# Substitutions in a minibinder against an actinomycete VOC family protein

The target was a VOC family protein from Actinomycetes, possibly a single domain of it. Its site comprised two strands available for backbone pairing and a largely hydrophobic surface around them.

Target sequence: MRVERVVPDLTVTDLEGAVAAHRDVLGWSVLMDHGWIVTLGDGEGHQLSLLTADASAPVNPAVSVFVDDVEEALRRATAAGLEIVHP

Starting 67-residue minibinder: GSSSYTIKPVRDEDGKVVAFVLYDDDDDSSKLAIVLDPDADDDDFEEQDFLLVKTDNGLYILFVLLR

Co-folded model of the target and the binder:
Amino acid sequence: MRVERVVPDLTVTDLEGAVAAHRDVLGWSVLMDHGWIVTLGDGEGHQLSLLTADASAPVNPAVSVFVDDVEEALRRATAAGLEIVHP
Amino acid sequence: GSSSYTIKPVRDEDGKVVAFVLYDDDDDSSKLAIVLDPDADDDDFEEQDFLLVKTDNGLYILFVLLR
Repeated sequence: MRVERVVPDLTVTDLEGAVAAHRDVLGWSVLMDHGWIVTLGDGEGHQLSLLTADASAPVNPAVSVFVDDVEEALRRATAAGLEIVHP
Repeated sequence: GSSSYTIKPVRDEDGKVVAFVLYDDDDDSSKLAIVLDPDADDDDFEEQDFLLVKTDNGLYILFVLLR
């Protein structure tokens, strides 16, 4: 299993303010904006997602991990004793 | 009770998959947003392309198959 990308997913209460602050500090661009989620990136594979805290969804991920083999990720997560929420 | 989840893609105006919404089948108002790489060329994601796990301290980790 190869990890190709790791994207932090930050849940914030002021999405517009958080986006503006991170753009100002990092100099990154908006790659995706769907209102409740905004993804920032530098065009070099480094990315950050900012999400609202008040969505109707009860949970947001803390990190998104892009891999070449999800079945192996499942085996490793199971062996580590993690709860499998969705296989 | 046992919980099951339904995954639905969210598509932009060009039909590209930009996110997935995860619903708890026991509570249709519950959802989990799944973030995709907006630069990905493959728009044909399926349910088995995702793995959502929860750590002992309550953090959710989403694994996404990169094609």

All structures and binding effects were predicted by computation, and none was measured experimentally. Each mutant was made from, and compared with, the best design so far, called the reference.

## Valine 18 to methionine, leucine 32 to glutamine, phenylalanine 63 to tyrosine

Binder Val18 touched target His34, Leu32 lay along target Val59 to Pro61, and Phe63 met target Val65 and Ala73. The mutant was a poorer predicted binder. It could not be placed reliably, so contacts offered no explanation.

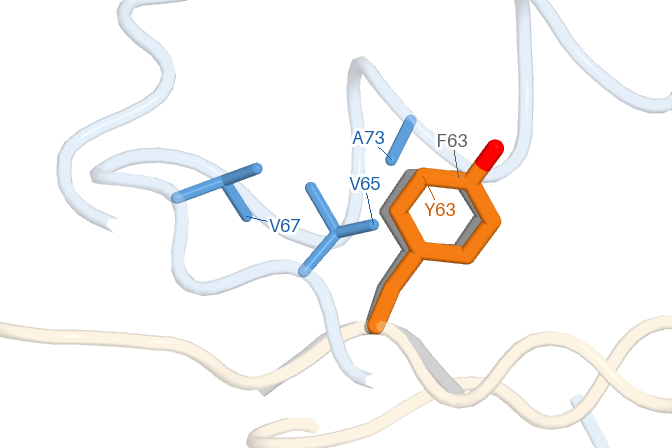
Phenylalanine 63 to tyrosine (old side chain gray, new orange), with target Val65, Val67 and Ala73 (blue). In every panel, a dashed line is a polar contact in that particular model; some don't hold up in repeat predictions, and the text doesn't count them.

## Isoleucine 34 to phenylalanine

Ile34, in the binder's third strand, had no persistent target contact. Predicted affinity was essentially unchanged. The ring found no partner either, although binder Phe50 gained contact with target His86.

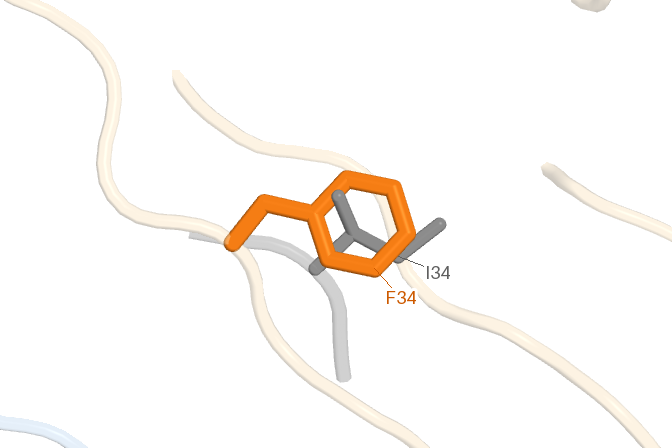
Isoleucine 34 to phenylalanine, with no target residue near enough to draw.

## Leucine 32 to phenylalanine

Binder Leu32 rested against the target loop at Val59, Asn60 and Pro61. The modelled interaction stayed about as strong. Phenylalanine touched target Ala57 instead, apparently an even exchange.

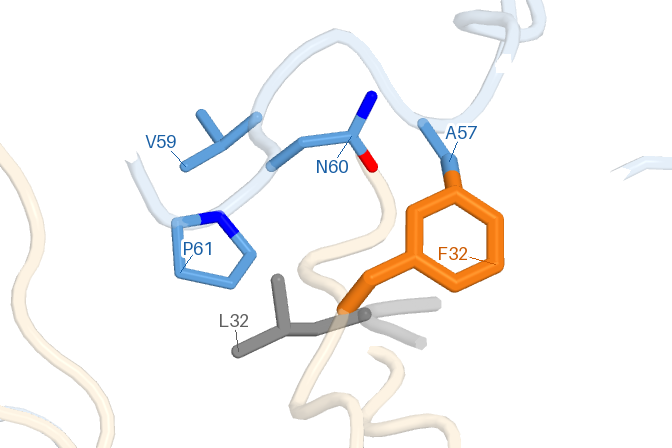
Leucine 32 to phenylalanine, with target Ala57, Val59, Asn60 and Pro61.

## Proline 38 to methionine, lysine 54 to aspartate, valine 64 to leucine

Binder Pro38 touched target Leu31 and Met32, while Lys54 and Val64, in the pairing strands, lay against target Glu83 and Phe66, respectively. Predicted affinity decreased. The backbone bonds survived, but Asp54 put a negative charge beside Glu83. Repulsion was a plausible cause, though not isolated.

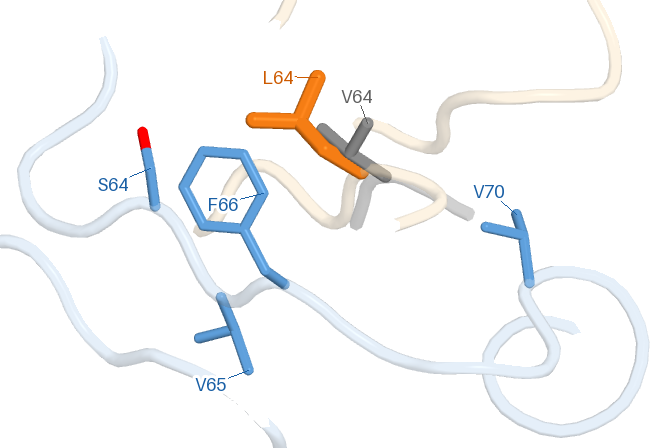
Valine 64 to leucine, with target Ser64, Val65, Phe66 and Val70.

## Tyrosine 60 to isoleucine

Tyr60, in the binder's fifth strand, contacted target Val59 and Val85 and paired with the Ala62 backbone. Predicted binding hardly changed. Isoleucine kept the pairing and touched target Val59 to Pro61, perhaps offsetting the loss of Val85.

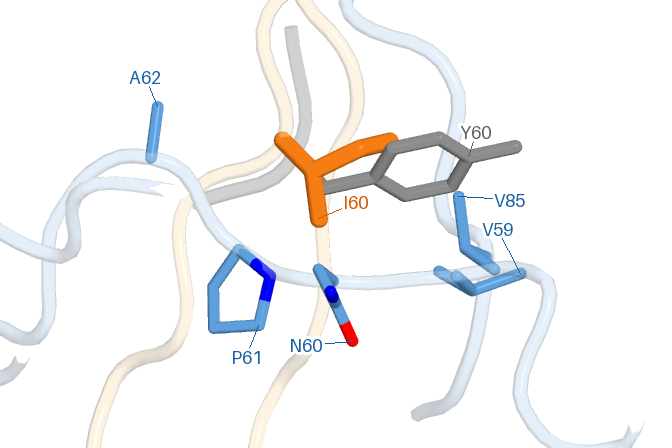
Tyrosine 60 to isoleucine, with target Val59 to Ala62 and Val85.

## Valine 53 to proline

Val53, in the binder's fourth strand, leaned on target Leu82. The substitution was predicted to diminish binding greatly, and no reliable complex emerged. Proline lacks an amide hydrogen and restricts the backbone, so it probably distorted the strand between two residues that paired with the target.

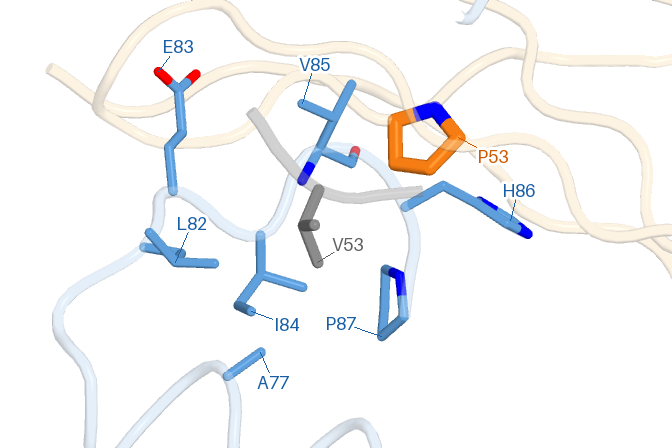
Valine 53 to proline, overlaid on the earlier design's pose, with target Ala77 and Leu82 to Pro87.

## Leucine 22 to asparagine, alanine 33 to methionine, valine 35 to glutamine

Binder Leu22 touched target His86, Ala33 touched target Trp36, and Val35 met target Ile37 and Ser49. The mutant was a comparable predicted binder. Asn22 and Met33 made no lasting contacts, but Gln35 hydrogen-bonded to Ser49 and reached target Phe66, possibly compensating.

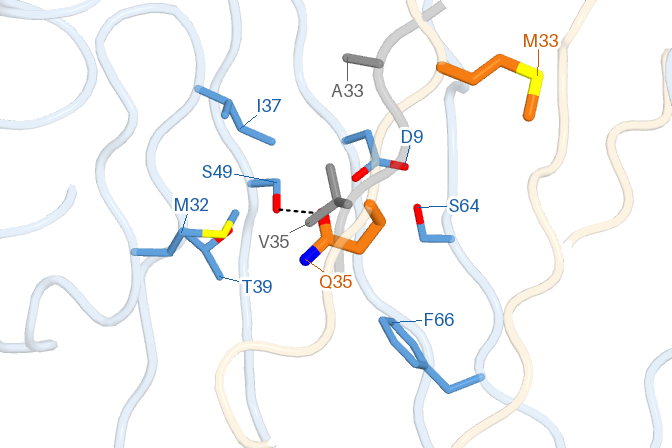
Valine 35 to glutamine and alanine 33 to methionine, with target residues including Ile37, Ser49 and Phe66.

## Phenylalanine 63 to tyrosine

Binder Phe63 sat against target Val65 and Ala73. Alone, this substitution left predicted affinity about level. Tyrosine kept both contacts, suggesting that the first mutant's decline involved its other substitutions.

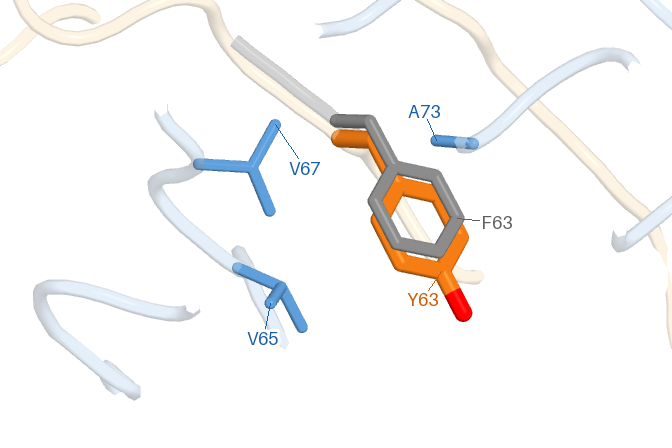
Phenylalanine 63 to tyrosine, with target Val65, Val67 and Ala73.

## Glutamate 47 to asparagine

Glu47, in a binder loop, only grazed target His86 and Pro87. The modelled interaction remained similar. Asparagine formed no stable contact, and there was probably little to lose.

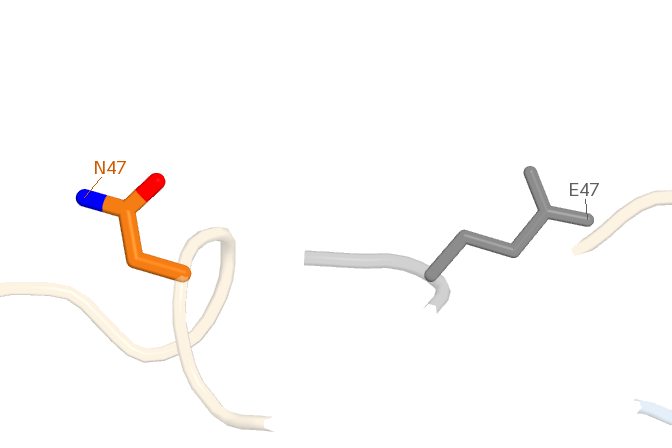
Glutamate 47 to asparagine, with the old binder overlaid on the new pose and no target residue within drawing range.

## Leucine 65 to histidine

Binder Leu65 contacted target Asp68 and Val70. This mutant was expected to bind about as well. Histidine retained both contacts and added a hydrogen bond to the Asp68 backbone, which may only have repaid the cost of displacing water.

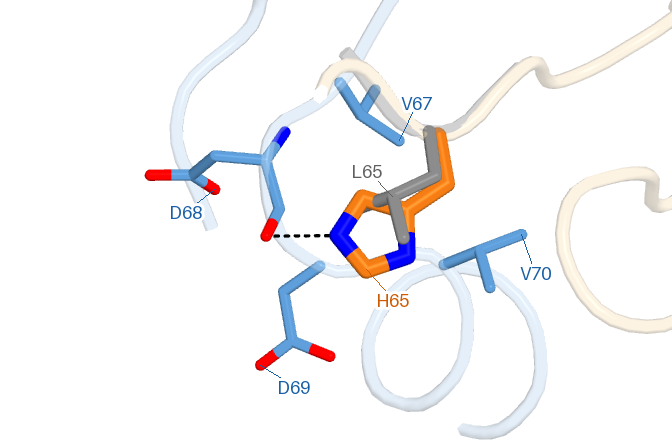
Leucine 65 to histidine, with target Val67 to Val70.

## Lysine 31 to tyrosine, tyrosine 60 to leucine, leucine 66 to valine

In the reference, still the starting design, Lys31 touched target Ala57, Tyr60 met target Val59 and Val85, and Leu66 met target Glu4 and Phe66. The modelled interaction got stronger, and all three substitutions were carried forward.

Tyr31 now covered Val59 and Val85, Leu60 fitted against target Val59 and Pro61, and Val66 kept its predecessor's contacts. Nearby, binder Leu32 shifted to target Trp36, and Ile34 reached target Ile37. Better hydrophobic packing was a likely reason, but no single substitution could be credited.

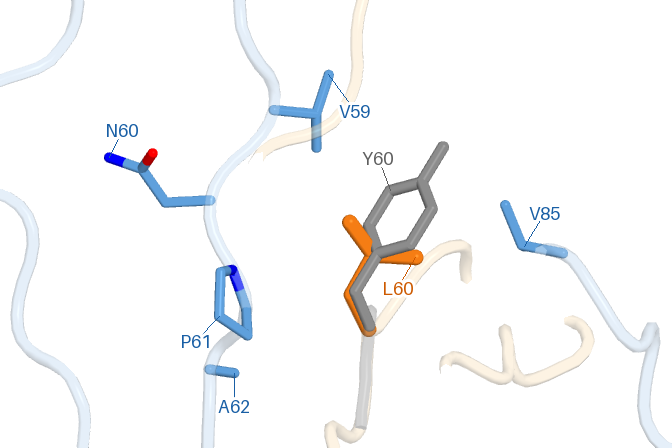
Tyrosine 60 to leucine, with target Val59 to Ala62 and Val85.

## Isoleucine 7 to serine

Ile7, in the binder's first strand, now only brushed target His86. Predicted affinity increased, and the mutant became the reference. Serine had no regular target partner, so the contacts did not explain the gain.

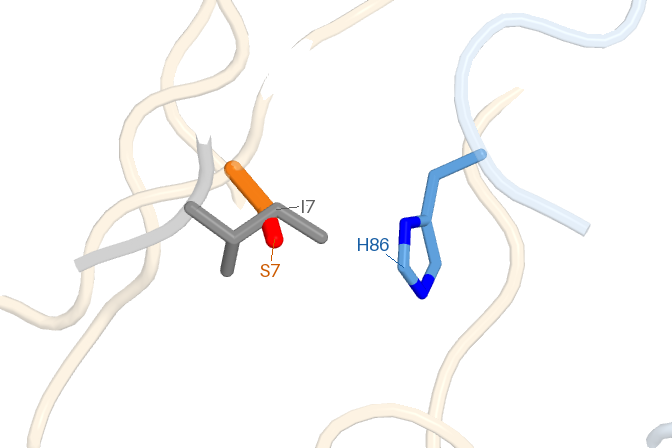
Isoleucine 7 to serine, with target His86.

## Alanine 19 to methionine, isoleucine 34 to methionine, phenylalanine 63 to isoleucine

Binder Ala19 skimmed target Trp36, Ile34 contacted target Ile37, Leu51 and Pro61, and Phe63 met target Val65, Val67 and Ala73. The mutant was a far poorer predicted binder. Met19 engaged Trp36, but Met34 kept only Ile37, Ile63 lost Val65, and binder Ser30 lost its backbone bond to target Val59. Together, these losses probably loosened the interface.

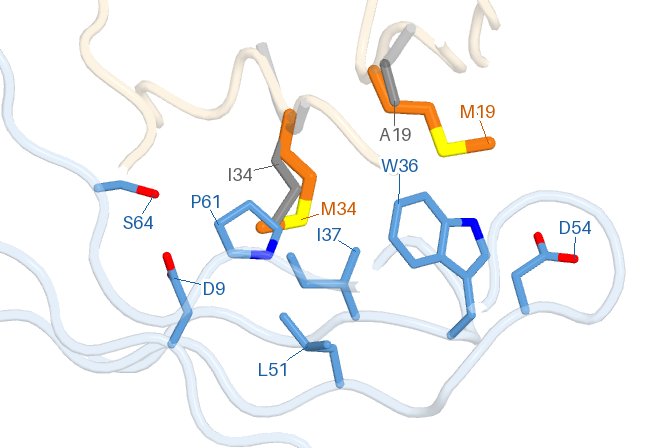
Isoleucine 34 and alanine 19 to methionine, with target residues including Trp36, Ile37, Leu51 and Pro61.

## Isoleucine 34 to proline

Binder Ile34 ended the third strand, against target Ile37, Leu51 and Pro61. The substitution was predicted to boost binding and was retained. Proline exchanged Leu51 for target Trp36, which binder Val18 and Ala19 also engaged. At a strand's end, its rigid ring may have set the backbone in a shape that suited the tryptophan.

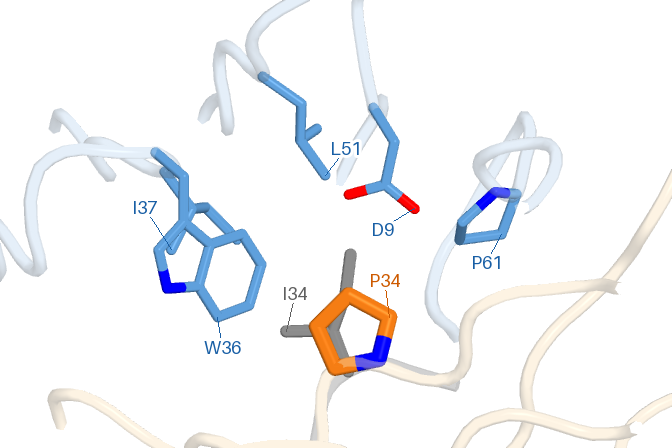
Isoleucine 34 to proline, with target Asp9, Trp36, Ile37, Leu51 and Pro61.

## Aspartate 37 to proline, glutamate 47 to aspartate, leucine 52 to arginine

Binder Asp37 formed a salt bridge with target Arg5, Glu47 now hydrogen-bonded to target His86, and Leu52 paired with the target backbone at Val85 and His86. Predicted affinity decreased sharply. The salt bridge and both residues' bonds to His86 disappeared, and any of these losses could have contributed.

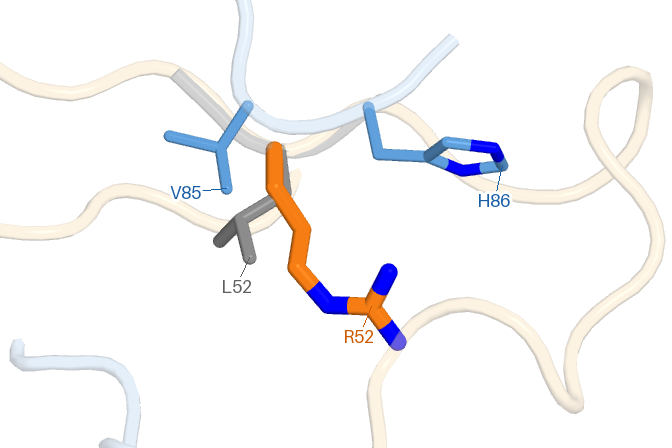
Leucine 52 to arginine, with target Val85 and His86.

## Aspartate 12 to threonine, leucine 52 to phenylalanine, lysine 54 to glutamine

Binder Asp12 scarcely reached target His34, Leu52 lay on target Val85, and Lys54 formed a salt bridge with target Glu83. The mutant was expected to be a weaker binder. Thr12 settled against His34 and Phe52 added packing with target His86, but Glu83 lost both the salt bridge and a hydrogen bond from binder Tyr5. Those losses may have outweighed the added packing.

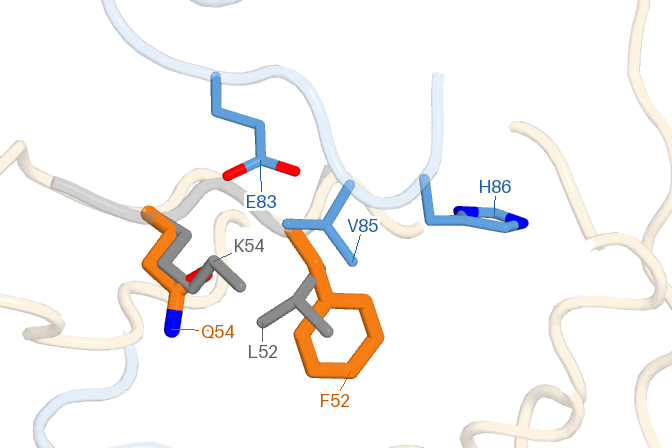
Leucine 52 to phenylalanine and lysine 54 to glutamine, with target Glu83, Val85 and His86.

## The final design and what the predictions favored

The best design carried Ser7, Tyr31, Pro34, Leu60 and Val66, and was a far better predicted binder than the start.

Final sequence: GSSSYTSKPVRDEDGKVVAFVLYDDDDDSSYLAPVLDPDADDDDFEEQDFLLVKTDNGLLILFVLVR

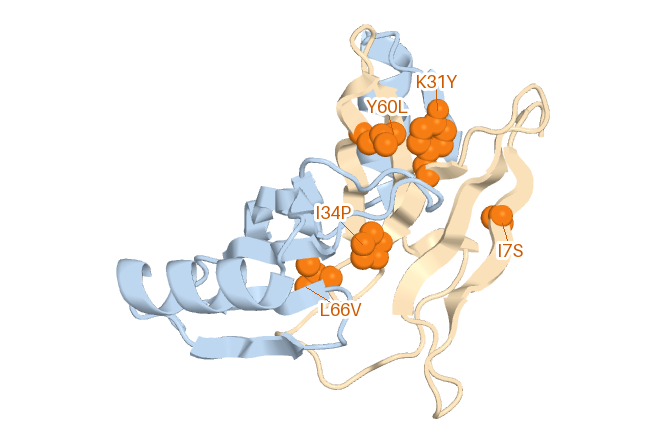
The final complex, with the target pale blue, the binder pale orange and substituted side chains as orange spheres.

The predictions favored backbone pairing along two target strands: binder residues 52 and 54 with target Glu83, Val85 and His86, and binder residues 60 to 66 with target Ala62 to Val67. Hydrophobic side chains lined this pairing, including an aromatic ring at 63. Binder Tyr31, Leu32, Pro34 and Leu60 covered target Trp36, Ile37, Val59 and Pro61. Complementary charges completed the interface, with binder Asp37 and Asp39 facing target Arg5, and Lys54 facing target Glu83.

The predictions disfavored proline within a pairing strand, at 53, although it suited the strand end at 34. Less certainly, because the evidence came from combined substitutions, they argued against removing the positive charge at 54, the acid at 37 or the ring at 63.